User: The target is a DUF6487 domain-containing protein from Bacillota: MKCPECGKECRKGFIEAKDSGSITQLFTSVIWYPEDEKDKMIRKNTVHLSLHGEGYYCDECMKVIGVFAEK
The starting antibody Fv, numbered sequentially along each chain, is: VH: QVQLVESGPEMRKPGESLKISCKTSGYTSDDNLIAWVRQLPGKGLQWMGIIYLYDGTARYHPSVQGHVTMSTDSSLTTAYLQWSSLKASDTGIYYCARLEVEPNGAELFKSWGQGTLVTVSS VL: DIQLTQSPDSLAVSLGERATINCKSSQSLFDSKRQQNLLAWYQHKSGQPPKLLFFWASTRFSGVSDRFSGSGSGTDFTLTIDNLQAEDVALYYCQHTAQLPINFGQGTKLEIK

The predicted pose of the binder on its target:
């Protein structure tokens, strides 16, 4: 998939909302990691997402599409 | 194996600055929540605050808010605790500890640094 | 803020006997999402970092002797040490992780009578 802002090829990965405890949830929330780290116990290339920005809702697919910066 | 290695003992006079360190090793850096816990002479353990190393976000106990600063290095593996102006009442032992989330969801301080003795006297 | 008050501040117990340490919280520590009380117990010996004994009030941490037990719920919690040994001489602390600040109790000094 190409980046809508610069046209360069993006790396495939997964977005995951972490289930966190009472203290941890105050600091960490939603991450992206490359697909080759999906099953690793320790991930080294995790990106924490800033979830502030424009989003687009598709009424047909019932999905939200957005572009989010690294925190 | 998570390891936390703190910097060595420090001796200072009131009014001087100081920065002590807690170097973490081993694992995913994005899960590094480091707390500082101190023991002042004749007192119990006191939680001072916690820092998320990934983005430097820190939360302080109200009793030390404004007196100390928590920070991290560019590699996001070392936690720092610093004073711009030490007081004699800062004399004590300072521990770092990592908050870990177990598979069952428990949040635990099971990994601790060895402690840093800070002595502040005239 | 949640405050933890331990009792007694110190106690002396004969070898082989039972030591009992209480911790009271100013607010309930029960977390309905996990169905657990967010209270931990620590042992602190001079020259060493604190050692985790129990979490969730009554769940033993790996490597902790079964002479130790944790109990209680809500606002009232107890650490019990059976068959007291010389190596149990230490300071003992409760701590909660329900919200910031994550305060410790003031500590309880355990000595051999």
């Amino acid at each position: 998939m190409k980046c809508p802002e610069c046209g360069k090829e993006c790396r495939k990965g997964f977005i995951e909302a972490k289930d966190s405890g009472s203290i941890t949830q105050l600091f960490t929330s939603v991450i992206w990691y490359p697909e080759d780290e999906k099953d690793k116990m320790i991930r080294k290339n995790t990106v924490h997402l800033s979830l502030h920005g424009e989003g687009y809702y598709c009424d047909e697919c019932m999905k939200v599409i957005g572009v989010f910066a690294e925190k | 194996q998570v390891q936390l290695v703190e910097s060595g003992p420090e001796m200072r006079k009131p009014g001087e600055s100081l920065k002590i360190s807690c170097k973490t090793s081993g694992y995913t850096s994005d899960d590094n929540l480091i707390a500082w816990v101190r023991q002042l002479p004749g007192k119990g353990l006191q939680w001072m605050g916690i820092i998320y190393l990934y983005d430097g976000t820190a939360r302080y106990h109200p009793s030390v808010q404004g007196h100390v600063t928590m920070s991290t290095d560019s590699s996001l593996t070392t936690a720092y605790l610093q004073w711009s102006s030490l007081k004699a009442s800062d004399t004590g032992i300072y521990y770092c500890a990592r908050l870990e989330v177990e598979p069952n969801g428990a949040e635990l301080f099971k990994s601790w640094g060895q402690g840093t003795l800070v002595t502040v006297s005239s | 803020d949640i405050q933890l008050t331990q009792s007694p501040d110190s106690l002396a117990v004969s070898l082989g006997e039972r030591a009992t340490i209480n911790c009271k919280s100013s607010q309930s520590l029960f977390d309905s999402k996990r169905q657990q009380n967010l209270l931990a117990w620590y042992q602190h010996k001079s020259g060493q970092p604190p050692k985790l004994l129990f979490f969730w009030a009554s769940t033993r941490f790996s490597g902790v002797s079964d002479r130790f037990s944790g109990s209680g719920s809500g606002t009232d919690f107890t650490l019990t040490i059976d068959n007291l040994q010389a190596e149990d001489v230490a300071l003992y602390y409760c701590q909660h992780t329900a919200q910031l600040p994550i305060n410790f109790g003031q500590g309880t000094k355990l000595e051999i009578k």

Advisor: Every structure and outcome here reflects a computed view of the interface, not a laboratory measurement.

User: Round one makes heavy-chain D31S and light-chain L100I. Asp31 forms a salt bridge with target Lys18, and Leu100 touches target Ile23 and Leu26. Is that a gain or a loss for predicted binding?

Advisor: Neither, so the starting design stays. Ile100 keeps the leucine's contacts, while Ser31 has no steady partner, suggesting that the salt bridge is dispensable.

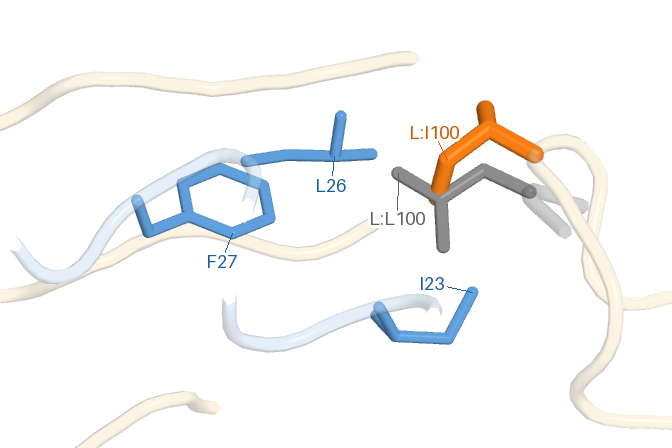
Light-chain L100I beside target Ile23, Leu26 and Phe27, with the old side chain gray, the new one orange and target residues blue. Dashes in these pictures mark polar contacts in a single prediction; the text counts only contacts that most of the models share.

User: Next come heavy-chain T57E and V101E. Thr57 rests against target Phe27, and Val101 against target Thr24. Is the pair predicted to be affinity-enhancing, affinity-reducing or neutral?

Advisor: Affinity-enhancing in the model, making this the best design so far. Both contacts survive, and Glu101 adds contact with target Ser20 and a hydrogen bond to the target's Gly21 backbone. Valine's side chain cannot accept that bond, which may explain the gain, though either mutation could contribute.

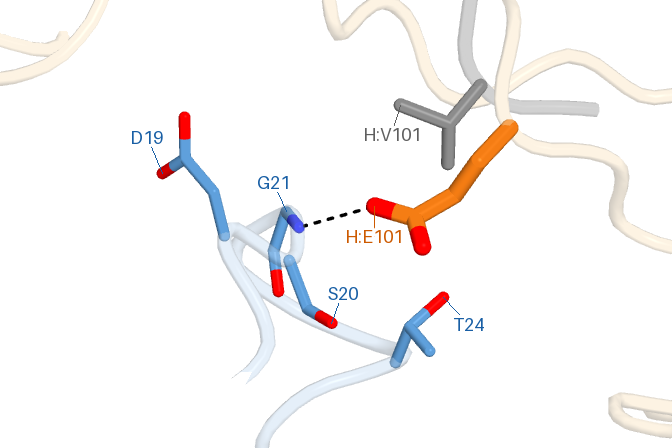
Heavy-chain V101E beside target Asp19, Ser20, Gly21 and Thr24.

User: Consider light-chain R34K, T97W and A98H. Arg34 holds target Asp19 through a salt bridge and a backbone hydrogen bond; the others only graze target Ser22 and Ile23. True or false: predicted binding falls below the best design so far.

Advisor: True, so these are dropped. Trp97 meets target Ile23, but light-chain Ile102 loses it, and His98 remains peripheral. Lys34 keeps neither bond, perhaps because lysine lacks arginine's broad hydrogen-bonding head.

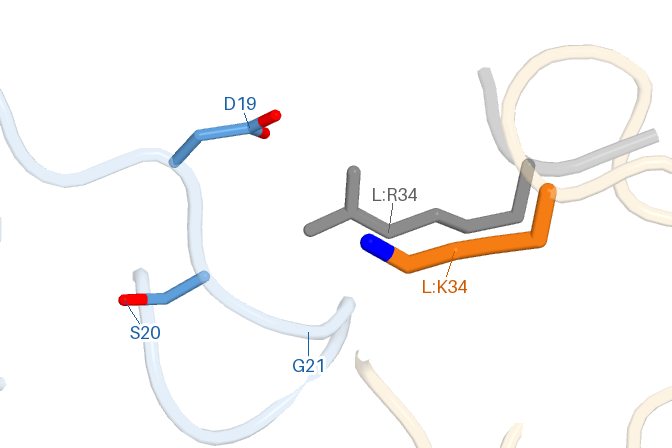
Light-chain R34K beside target Asp19, Ser20 and Gly21.

User: Now take heavy-chain D30K, L33P and Y54I. On the target, Asp30 touches Thr46 and His48, Leu33 touches Thr24 and Phe27, and Tyr54 lies against Lys71 while hydrogen-bonding to Glu70 and the His48 backbone. Will this bind worse?

Advisor: Yes, far worse by prediction, and it is discarded. No reliable pose emerges, so the new contacts are unknown. Proline may distort the backbone, and isoleucine lacks tyrosine's ring and hydroxyl.

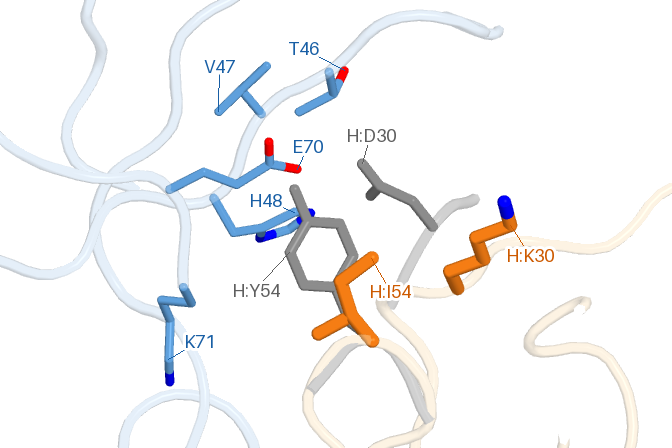
Heavy-chain Y54I and D30K, laid onto the earlier design's pose, near target Thr46, His48, Glu70 and Lys71.

User: This round makes heavy-chain Y27W, Y52Q and Y54T. Tyr27 has no steady contact, Tyr52 touches target Phe27 and Thr28 and hydrogen-bonds to His48, and Tyr54 sits as before. True or false: binding changes very little.

Advisor: False; predicted binding deteriorates, and none is kept. Gln52 retains only target Phe27, while Trp27 and Thr54 hold nothing steadily. Losing two aromatic rings from CDR-H2 is the likely cost.

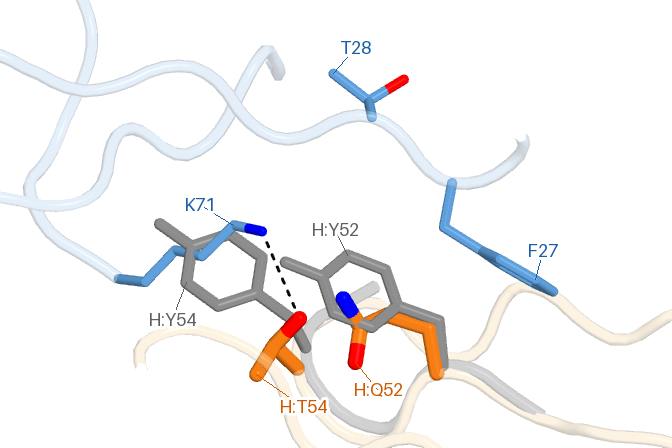
Heavy-chain Y54T and Y52Q, with the old binder laid onto the new pose, near target Phe27, Thr28 and Lys71.

User: Heavy-chain Y52F and N104R change that same Tyr52 and an asparagine with no steady contact. Does affinity improve?

Advisor: Yes, predicted affinity improves, and both carry forward. Phe52 lies against target Phe27, Thr28 and His48, so the ring seems to matter more than the hydroxyl. Arg104 has no steady partner, while CDR-H1 gains hydrogen bonds to target Arg43 and Lys44. Neither mutation can take sole credit.

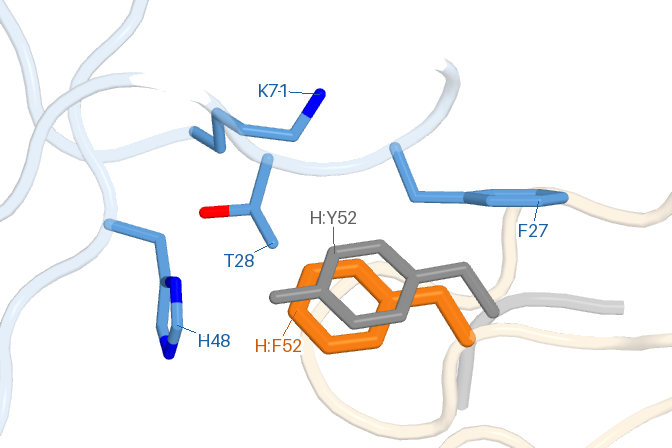
Heavy-chain Y52F beside target Phe27, Thr28, His48 and Lys71.

User: Would heavy-chain Y27F and F52S be a gain or a loss? Tyr27 now touches target Ile42, and Phe52 has the contacts just described.

Advisor: A large predicted loss, so both are dropped. Position 27 lets go of target Ile42, Ser52 reaches only target Phe27, and the new CDR-H1 bonds disappear. Serine is probably too small to replace the ring.

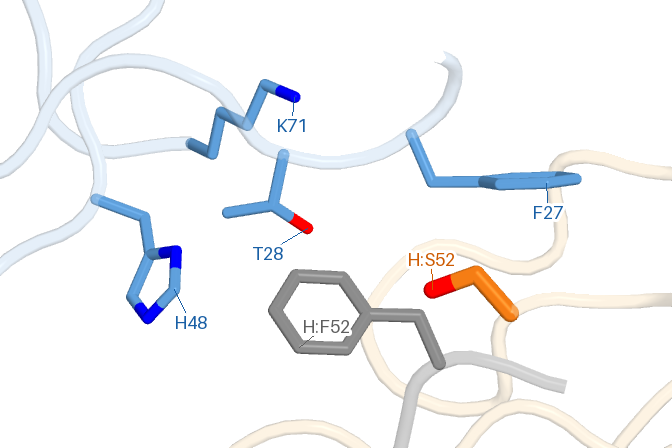
Heavy-chain F52S beside target Phe27, Thr28, His48 and Lys71.

User: Classify heavy-chain L33F with Y54F. Leu33 touches target Thr24 and Phe27; Tyr54 touches target Val47 and Lys71 and bonds to His48 and Glu70.

Advisor: Strongly affinity-reducing by prediction, and not kept. The antibody cannot be placed with confidence, so contacts offer no explanation. A ring may crowd position 33, and position 54 may need its hydroxyl.

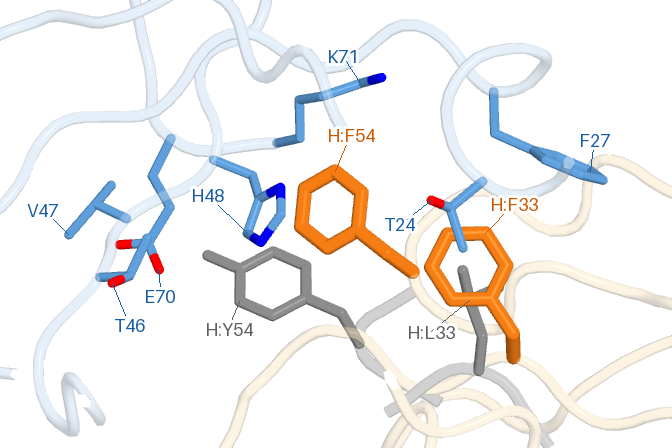
Heavy-chain Y54F and L33F near target Thr24, Phe27, His48 and Glu70.

User: Next are heavy-chain S29P and L99F. Ser29 brushes target Ile42 and Arg43, and Leu99 touches target Ile23. True or false: this no longer binds as well as the best design so far.

Advisor: False; it is predicted to bind about as well, and the design stays unchanged. Pro29 makes no steady contact. Phe99 still meets target Ile23, which seems to accept either hydrophobic partner.

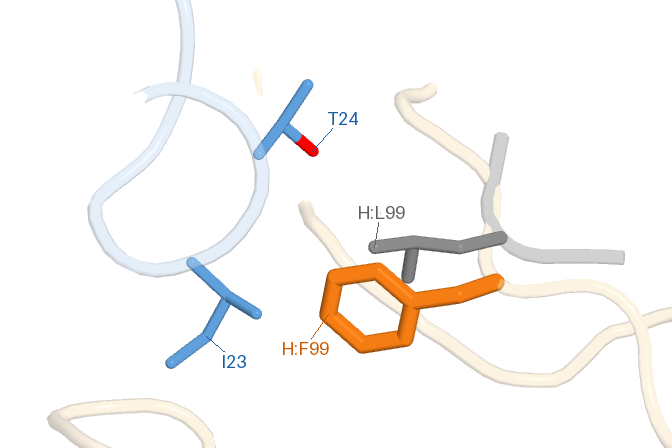
Heavy-chain L99F beside target Ile23 and Thr24.

User: What about heavy-chain D30N and L108V? Asp30 runs along target Arg43 to Thr46, hydrogen-bonding to the backbone, while Leu108 has no steady contact. Is binding worse?

Advisor: No, it is predicted to be better, and both are kept. Asn30 retains target Thr46 and hydrogen-bonds to target His48, although several other contacts go. An amide both donates and accepts hydrogen bonds, which may suit this spot; Val108, still without a partner, could act indirectly.

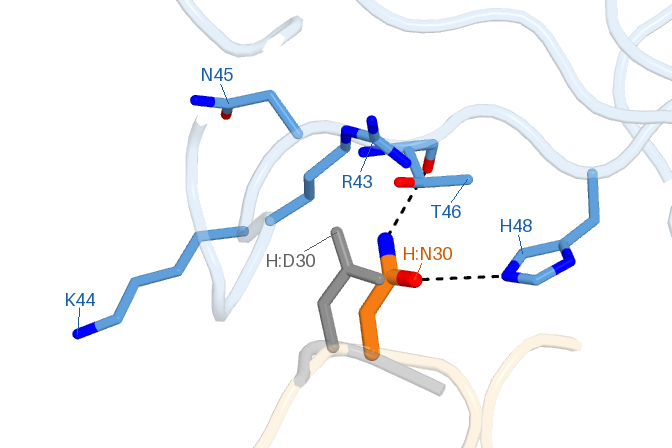
Heavy-chain D30N beside target Arg43, Lys44, Asn45, Thr46 and His48.

User: Heavy-chain I50P and Y54I replace Ile50, against target Phe27, and Tyr54, against target His48, Glu70 and Lys71. True or false: binding hardly changes.

Advisor: False; predicted binding deteriorates sharply, and the pair is discarded. No dependable pose remains to inspect. Proline could disrupt the strand supporting CDR-H2, compounding the loss of the tyrosine.

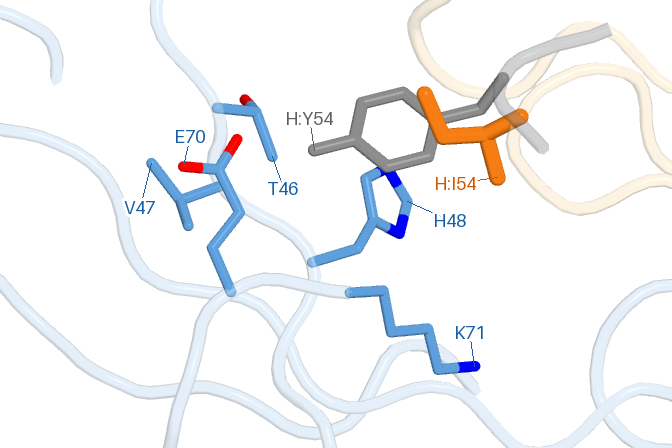
Heavy-chain Y54I near target His48, Glu70 and Lys71.

User: Do heavy-chain F52V and E57Y improve affinity? Phe52 touches target Phe27, Thr28, His48 and Lys71. Glu57 touches target Phe27 and now forms a salt bridge with Lys71.

Advisor: No, predicted affinity drops steeply, so neither stays. The pose is too uncertain to read, but removing both a ring and a negative charge beside target Lys71 is plausibly costly.

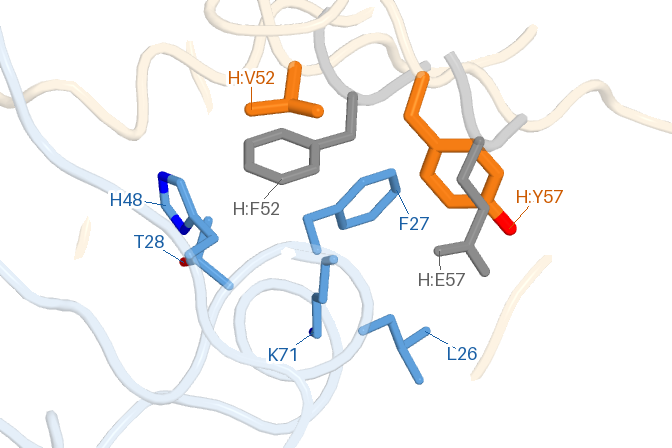
Heavy-chain F52V and E57Y near target Phe27, Thr28, His48 and Lys71.

User: This round pairs heavy-chain Y54R with light-chain I102A. Tyr54 engages target His48, Glu70 and Lys71, and Ile102 touches target Ile23. Gain or loss?

Advisor: A large predicted loss, and both are dropped. Arg54 forms a salt bridge with target Glu70, but the His48 backbone bond goes, as do heavy-chain Asn30's hydrogen bonds. Ala102 scarcely reaches target Ile23. The new charge pair apparently cannot repay those losses.

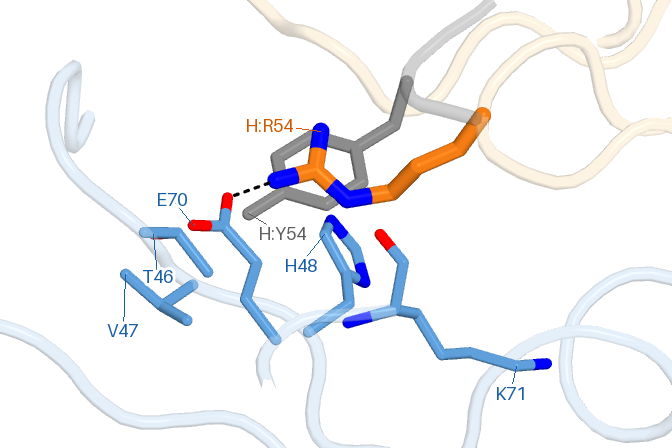
Heavy-chain Y54R beside target His48, Glu70 and Lys71.

User: Classify heavy-chain Y54F with E107D. Tyr54 sits as before; Glu107 touches target Gly21 and hydrogen-bonds to the target backbone from Ser22 to Thr24, plus the Thr24 side chain.

Advisor: Strongly affinity-reducing in the model, and not kept. Asp107 preserves the glutamate's contacts, whereas Phe54 loses the tyrosine's hydrogen bonds and heavy-chain Asn30 loses its own. That points toward the missing hydroxyl, without clearing the shorter acid.

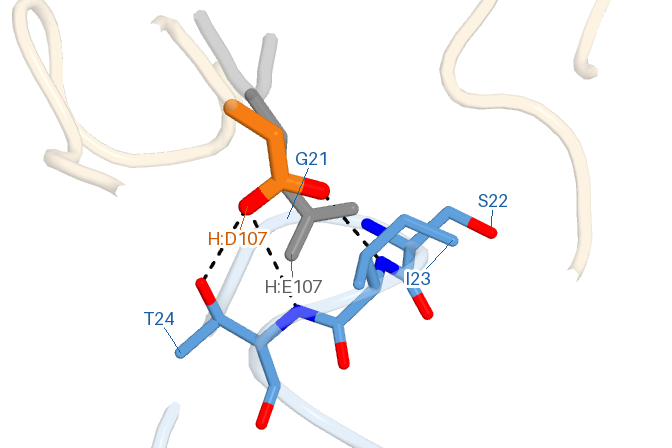
Heavy-chain E107D beside target Gly21, Ser22, Ile23 and Thr24.

User: Take heavy-chain S29G and P103Y with light-chain T59Y. Ser29 grazes target Ile42 and Arg43; the others have no steady contact. True or false: this binds less well than the best design so far.

Advisor: False; it is predicted to bind better, and all three are kept. Gly29 grazes the same residues and neither tyrosine finds a steady partner, so contacts do not explain the gain. Altered loop shape is one possibility.

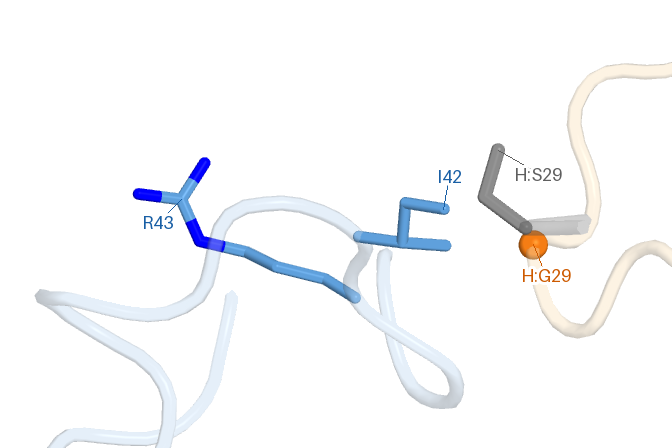
Heavy-chain S29G beside target Ile42 and Arg43.

User: Which design is best overall?

Advisor: It carries heavy-chain S29G, D30N, Y52F, T57E, V101E, P103Y, N104R and L108V, plus light-chain T59Y. Its interface is confidently modelled, and it is predicted to bind far better than the start: VH: QVQLVESGPEMRKPGESLKISCKTSGYTGNDNLIAWVRQLPGKGLQWMGIIFLYDGEARYHPSVQGHVTMSTDSSLTTAYLQWSSLKASDTGIYYCARLEEEYRGAEVFKSWGQGTLVTVSS VL: DIQLTQSPDSLAVSLGERATINCKSSQSLFDSKRQQNLLAWYQHKSGQPPKLLFFWASYRFSGVSDRFSGSGSGTDFTLTIDNLQAEDVALYYCQHTAQLPINFGQGTKLEIK

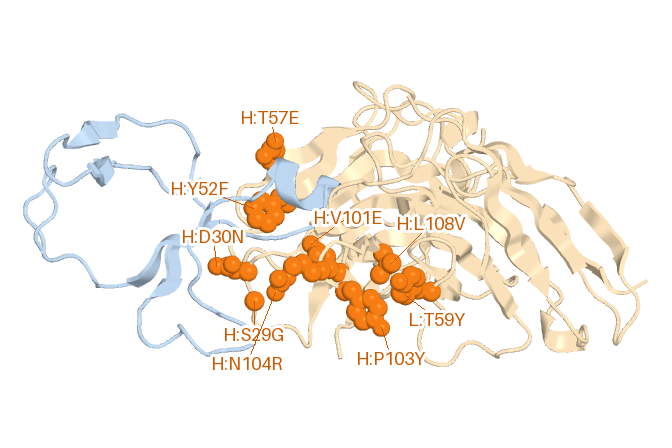
The whole final complex, with the target pale blue, the binder pale orange and side chains that differ from the start as orange spheres.

User: What does this target want from a binder?

Advisor: The predictions favor an aromatic ring at heavy-chain 52, against target Phe27 and His48, and tyrosine at heavy-chain 54, bonding to target His48 and Glu70. Hydrophobic side chains at heavy-chain 33 and 50 also cover target Phe27, while those at heavy-chain 99 and light-chain 100 and 102 surround target Ile23.

Polar groups complete the modelled interface. Heavy-chain Glu101 and Glu107 bond to the target backbone from Gly21 to Thr24, where a helix begins and acids are well suited. Heavy-chain Asn30 links target Thr46 and His48. Heavy-chain Asp55 and Glu57 pair with target Lys71, while heavy-chain Arg104 and light-chain Lys33 and Arg34 pair with target Asp19.

The predictions disfavor replacing heavy-chain Tyr54, removing the ring at heavy-chain 52, putting proline at heavy-chain 33 or 50, and shrinking light-chain Ile102. Because mutations always come in combination here, each single-position lesson remains an inference.